The binder covered a mixed surface on a nuclear transport factor 2 family protein from Streptomycetaceae: a loop rich in glycine and proline, a helix bearing charged and polar side chains, and a largely hydrophobic patch of strands. The binder was a nanobody, numbered here sequentially along its chain rather than by an antibody scheme. All structures were modeled, and every statement about binding is a prediction drawn from the modeled interface, not a measurement.

Target sequence: MPTEEHMRAAMQKYLDALNALDVVGALALFGQGSTVEDPVGSGVAPAIERLPEMFGQIPDGATFVLDTPIRTSHGNAAAMAFTTRVILDGEPIEVRAVDVMEFDDEGWITHMNAYTGPSDVIRGR

Starting nanobody: QVQLQESGGGLVQPGGSLRLSCAASGSTISNYTNGWYRQPPGKQREWVATIDKRGYTNYADSVKGRFAISRDNAKNTVYLQMNDLKPEDTAVYYCNAWSFISFSWGQGTQVTVSS

Modelled complex:
Amino acid sequence: MPTEEHMRAAMQKYLDALNALDVVGALALFGQGSTVEDPVGSGVAPAIERLPEMFGQIPDGATFVLDTPIRTSHGNAAAMAFTTRVILDGEPIEVRAVDVMEFDDEGWITHMNAYTGPSDVIRGR
Amino acid sequence: QVQLQESGGGLVQPGGSLRLSCAASGSTISNYTNGWYRQPPGKQREWVATIDKRGYTNYADSVKGRFAISRDNAKNTVYLQMNDLKPEDTAVYYCNAWSFISFSWGQGTQVTVSS
Repeated sequence: MPTEEHMRAAMQKYLDALNALDVVGALALFGQGSTVEDPVGSGVAPAIERLPEMFGQIPDGATFVLDTPIRTSHGNAAAMAFTTRVILDGEPIEVRAVDVMEFDDEGWITHMNAYTGPSDVIRGR
Repeated sequence: QVQLQESGGGLVQPGGSLRLSCAASGSTISNYTNGWYRQPPGKQREWVATIDKRGYTNYADSVKGRFAISRDNAKNTVYLQMNDLKPEDTAVYYCNAWSFISFSWGQGTQVTVSS
């Protein structure tokens, strides 16, 4: 069983990898055969394939900042809410998201859901 | 917002070929990562292939060497060339377009591989 401490540290490492555009560091947190749906609604894909695609879409200078402390659970899942700030074509944009990670007994991420709806994209900030 | 419409599905014999098209409107398709997914009868939608904004491609193991994804920016269209088709390739095929801030699905096109 992963500890709360382990899950919190893994979530923080994932956020750090986003800020560093470090796809290798992010993938190191995921178990073999793990999957992602990012965002939820876009379809489930293998993490090994989806994460490089997603990281490759992050604009230079993007920042990912927690909105609240990382939340653990009584089970094998943890969640974080964060805001991404980017400039796209000269326009400042904020994107709000909640990432939820599921862990196996050895502490590897087995699945990630990223919740961002159309109303979570805020232009002009 | 980009709108997507698949076409080119149909009935084909095992070993045959089809080319699916995903025509985009409302935005330029090359601004997106594009993917093909499929939903076999009674199963969940599964990833098939991706082409990113730079043109780099990737494929599910089950289709490597048989399927090829490509994009024609002049026609604002993404393609899936499917060769050496097998009965297990029978599915509704969907394209999508995904960016950091948005995504869209097409409505799907049926591919049936049967004798």

At the start, the nanobody's T33, T50 and N58 hydrogen-bonded to the target helix at Q57, E53 and E49, respectively. From CDR3, W98 lay against that helix, F100 and I101 reached the hydrophobic patch, and N96 and F103 met the loop around target S42. Each design was made from the baseline, the best design up to that point, and compared with it.

With S99G, in CDR3, computed binding went up. Serine and glycine alike only grazed target Q57, while elsewhere the nanobody's W105 gained contact with target G43 and its F100 lost contact with target F64. Glycine permits backbone angles that other residues resist, so it may have helped CDR3 settle. This design became the baseline.

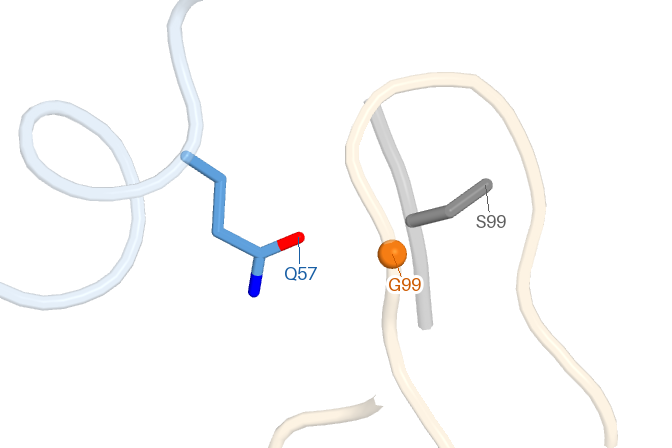
S99G beside target Q57, with the old side chain in gray, the new in orange and target residues in blue. Here and below, any dashes link polar atoms that lie close in one sampled model; some don't hold up in repeat predictions, and the text doesn't count them.

T57I, in CDR2, was predicted to be neutral. Neither side chain engaged the target consistently, so the added hydrophobicity apparently had no partner. The nanobody's I101 picked up contact with target I93, but the baseline was unchanged.

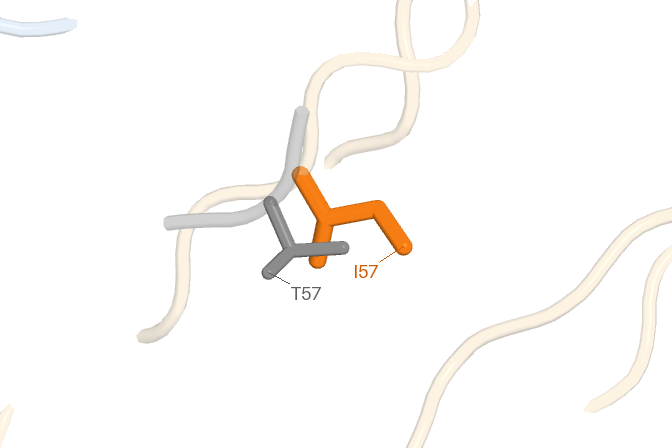
T57I, with no target residue near enough to be drawn.

The CDR3 substitution I101V left computed binding about level and was not kept. Valine rested against target L88 as isoleucine had, suggesting that the shorter branched side chain sufficed for this hydrophobic contact.

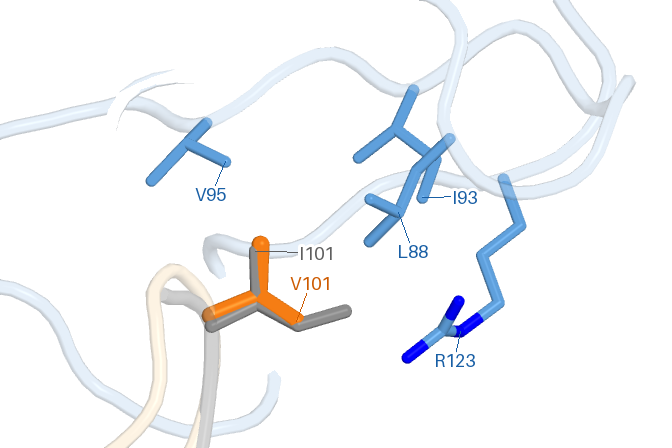
I101V with target L88, I93, V95 and R123.

T33V, in CDR1, was predicted to be beneficial. Threonine had hydrogen-bonded to target Q57, whereas valine, similar in shape but with a methyl replacing the hydroxyl, leaned against target E53. The backbone hydrogen bond from the nanobody's F100 to Q57 also disappeared. Even a glutamate has a nonpolar stem, and a snug fit there may have outweighed the lost bonds. V33 joined G99 in the baseline.

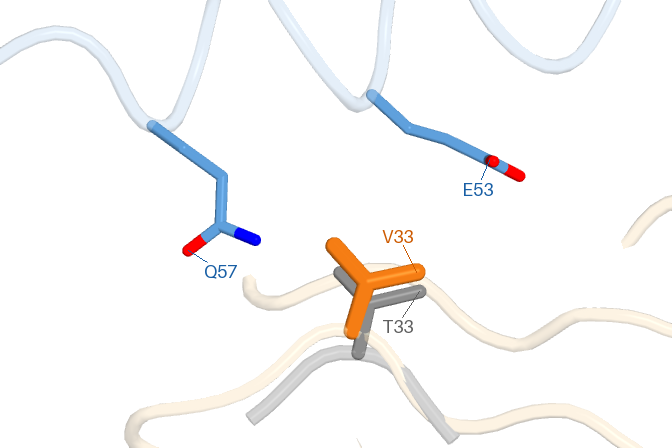
T33V with target E53 and Q57.

Computed binding went down sharply with T50L, in CDR2. Threonine had sat against target E53, but with leucine the nanobody could not be placed reliably, leaving no new contacts to interpret. A longer side chain lacking a hydroxyl may have fitted poorly beside the helix. The baseline kept T50.

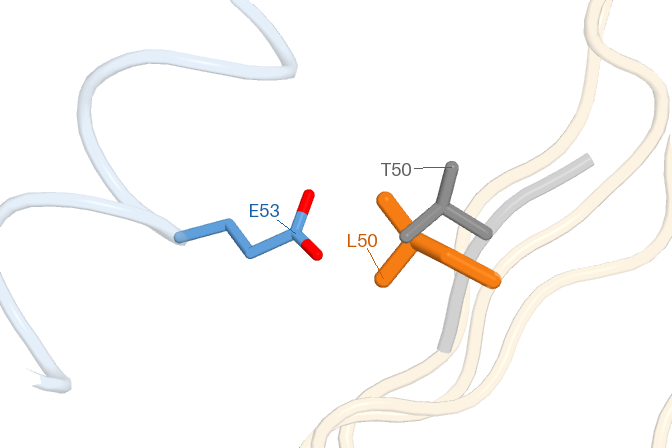
T50L beside target E53.

G99Q was predicted to be strongly deleterious and was discarded. Glycine had only brushed target Q57, and glutamine yielded no trustworthy complex. Taken with the earlier serine, this suggested that CDR3 needed minimal bulk or glycine's backbone freedom here.

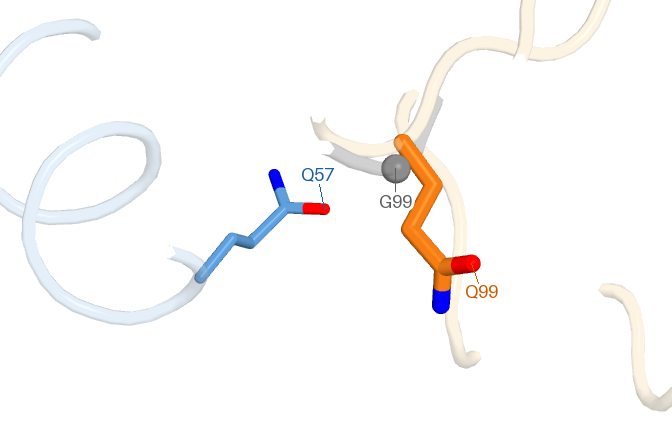
G99Q beside target Q57.

The pair V33P+T50P sent computed binding far down and was dropped. Both original residues had touched target E53, and the new binding arrangement was uncertain. Proline restricts the backbone and removes an amide hydrogen, so either substitution could have distorted the nanobody's binding face.

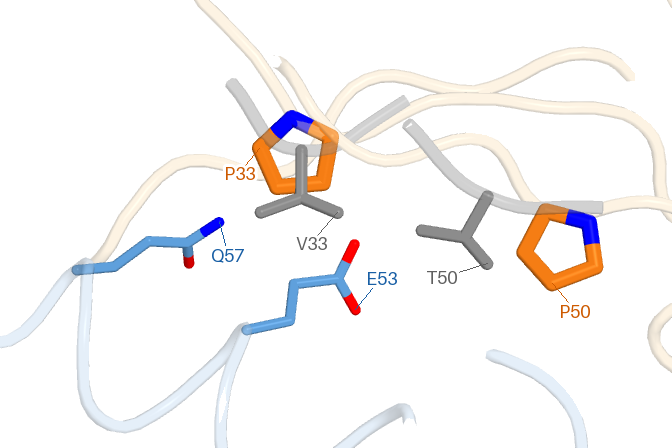
V33P+T50P with target E53 and Q57.

For N96G+F103L, both in CDR3, computed binding also went down steeply. Glycine lost asparagine's hydrogen bond to the backbone of target S42, and leucine retained phenylalanine's contacts with target P39 and S42 but not G41. The nanobody's W98 also lost touch with target E53 and M54, and its K53 with Q57, although I101 gained I93. The hold on both loop and helix seemed to loosen, but neither substitution could be blamed alone. Neither was kept.

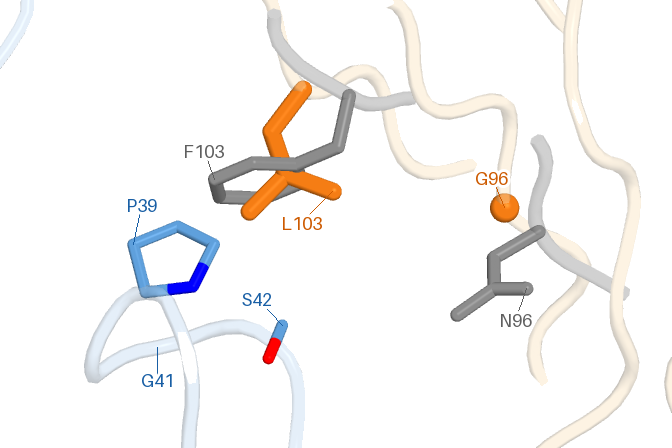
N96G+F103L with target P39, G41 and S42.

On its own, F103R was predicted to be highly deleterious. The phenyl ring had covered target P39, G41 and S42, while arginine gave no dependable placement. A flat, nonpolar ring plausibly suited this proline and exposed backbone better than a flexible, charged chain, and F103 stayed.

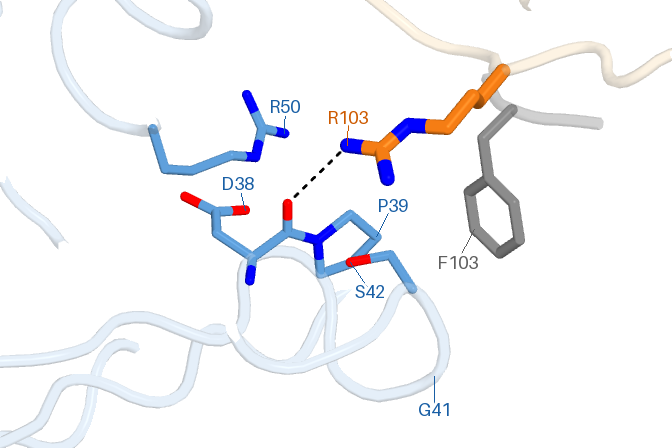
F103R with target D38, P39, G41, S42 and R50.

N58Y, in CDR2, made little difference to computed binding. Asparagine and tyrosine both lay against target E49, so the ring appeared to be accommodated without finding another partner. The baseline retained N58.

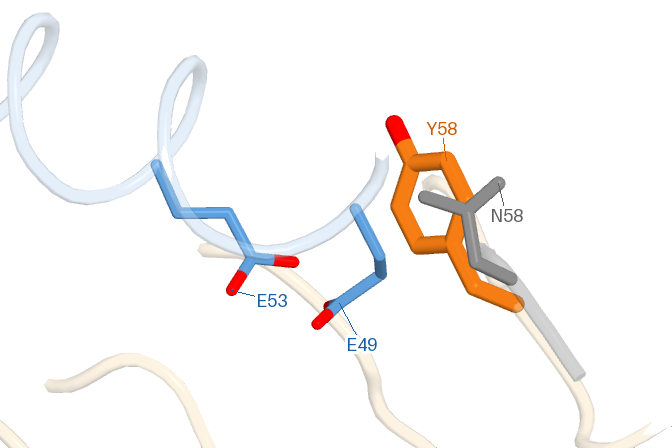
N58Y with target E49 and E53.

V33F was predicted to be severely deleterious. Phenylalanine kept valine's contact with target E53 and added Q57, but the nanobody's K53 lost its own contact with Q57. The ring may have crowded a space suited to a small side chain, so touching more of the target was no advantage. V33 remained.

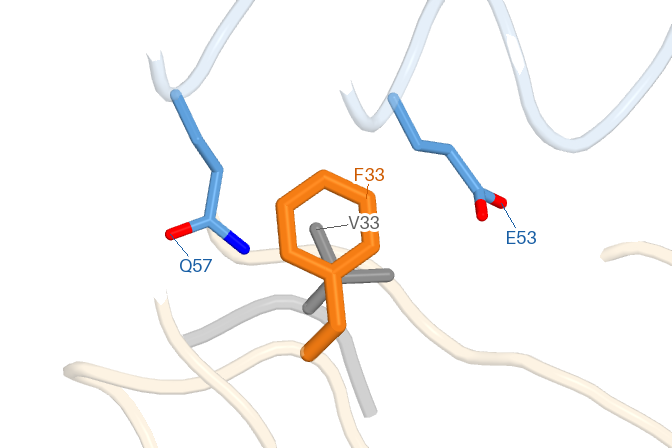
V33F with target E53 and Q57.

With D52T+I101L, computed binding went down a long way. In CDR2, D52 had made only glancing contact with target E53, while I101 had rested on target L88. The resulting complex was too uncertain to explain the drop or assign it to either substitution, and both were set aside.

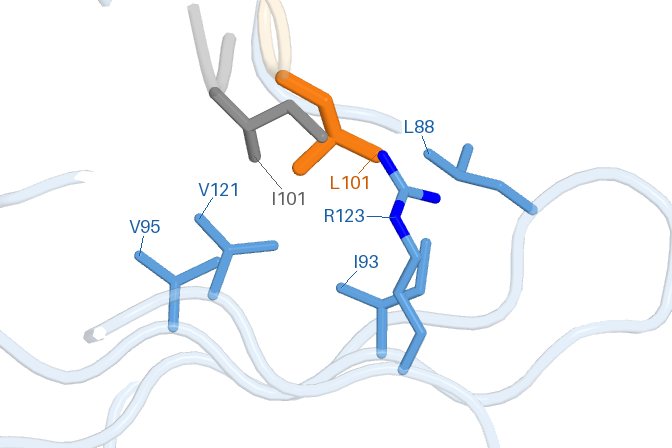
I101L with target L88, I93, V95, V121 and R123.

T50Y+N96Y was likewise predicted to be strongly deleterious and was not carried forward. It replaced the threonine against target E53 and the asparagine bonded to the S42 backbone, and no credible binding position emerged. Excess bulk was a plausible cause, consistent with T50L, though the tyrosines were not tested separately.

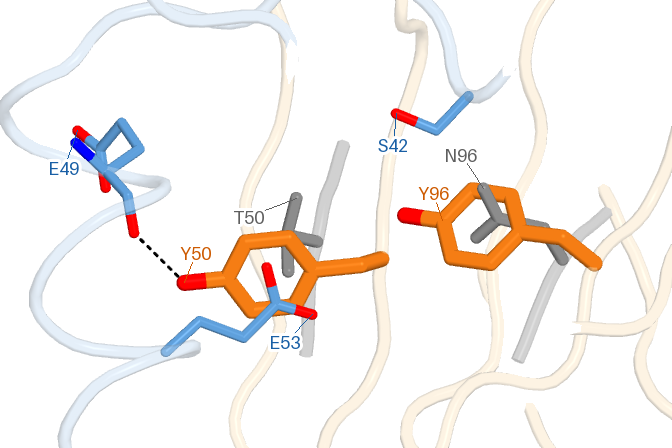
T50Y+N96Y with target S42, E49 and E53.

Computed binding went down with I101Y. Tyrosine extended beyond isoleucine's partner, target L88, to I93, V95, V121 and R123, and hydrogen-bonded to R123. The nanobody's N58 also gained a hydrogen bond to target E49. These richer contacts did not explain the decline, though accommodating the large ring may have carried a cost. The baseline kept I101.

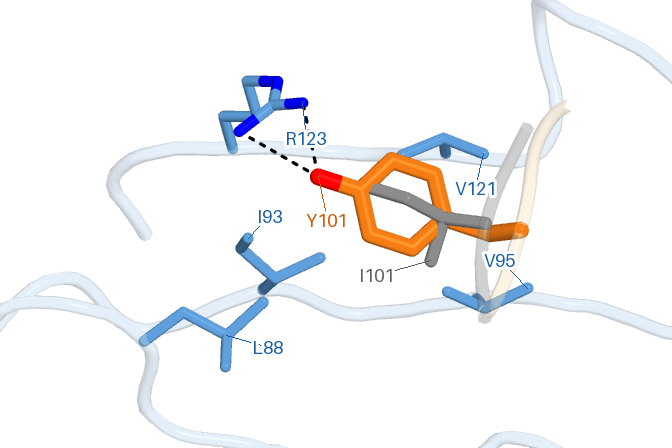
I101Y with target L88, I93, V95, V121 and R123.

T28P+F100L was predicted to be beneficial. Position 28, in CDR1, stayed clear of the target before and after. Phenylalanine at 100 had touched target I58 and P59, whereas leucine met Q57, I58 and L88 and restored the backbone hydrogen bond to Q57. Neighboring I101 gained target I93 and V121. Leucine may have seated CDR3 better, or proline may have stiffened CDR1, and the pair entered the baseline together.

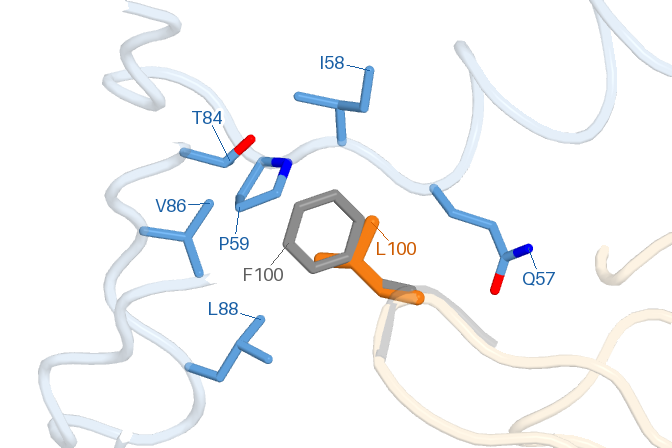
F100L with target Q57, I58, P59, T84, V86 and L88.

N34S+L100F was predicted to be neutral. Neither residue at CDR1 position 34 made lasting contact with the target. The returning phenylalanine touched target I58, P59 and V86, giving up L88 and the interactions with Q57. The nanobody's I101 lost target I93 and V121, and its W98 lost a hydrogen bond to the backbone of target D38. These losses had little computed effect, which cautioned against crediting leucine alone for the preceding gain, although N34S could have compensated. The baseline stood.

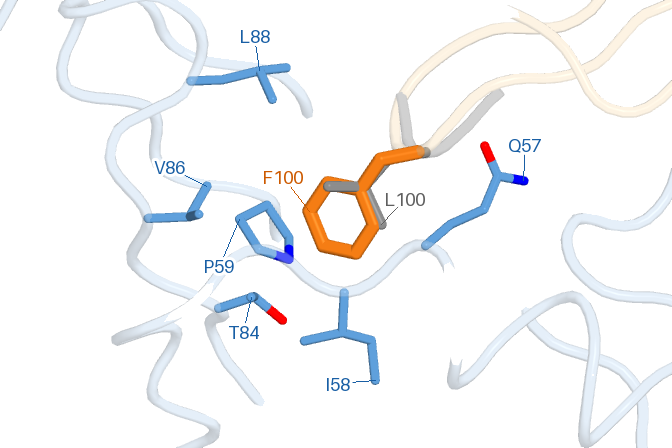
L100F with target Q57, I58, P59, T84, V86 and L88.

The best design overall therefore carried T28P+T33V+S99G+F100L. Its interface was modeled with confidence, and its predicted binding was far better than that of the starting nanobody.

Final nanobody: QVQLQESGGGLVQPGGSLRLSCAASGSPISNYVNGWYRQPPGKQREWVATIDKRGYTNYADSVKGRFAISRDNAKNTVYLQMNDLKPEDTAVYYCNAWGLISFSWGQGTQVTVSS

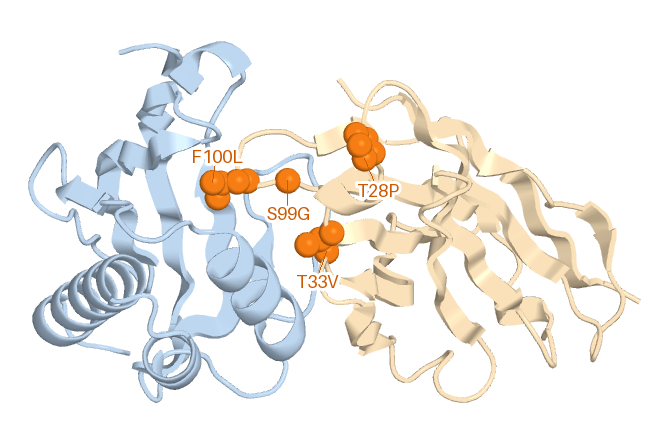
The final complex, with the target in pale blue, the binder in pale orange and side chains that differ from the start as orange spheres.

Against the target helix, the predictions favored compact side chains: valine at nanobody position 33 and threonine at 50, both beside target E53. W98 spanned target R50, E53, M54 and Q57, supported by K53 at Q57 and N58 at E49. On the target loop, they favored keeping an aromatic F103 over P39, G41 and S42, with N96 hydrogen-bonding to the S42 backbone. The framework's Y37, W47 and W105 completed this face but were never varied.

Toward target I58 and L88, the predictions favored glycine at nanobody position 99 followed by hydrophobic residues: leucine or phenylalanine at 100, and isoleucine or valine at 101. They argued against larger side chains at 33, 50 and 99, arginine at 103 and tyrosine at 101. On this surface, side chains of fitting size fared better in the models than those that simply touched more of the target.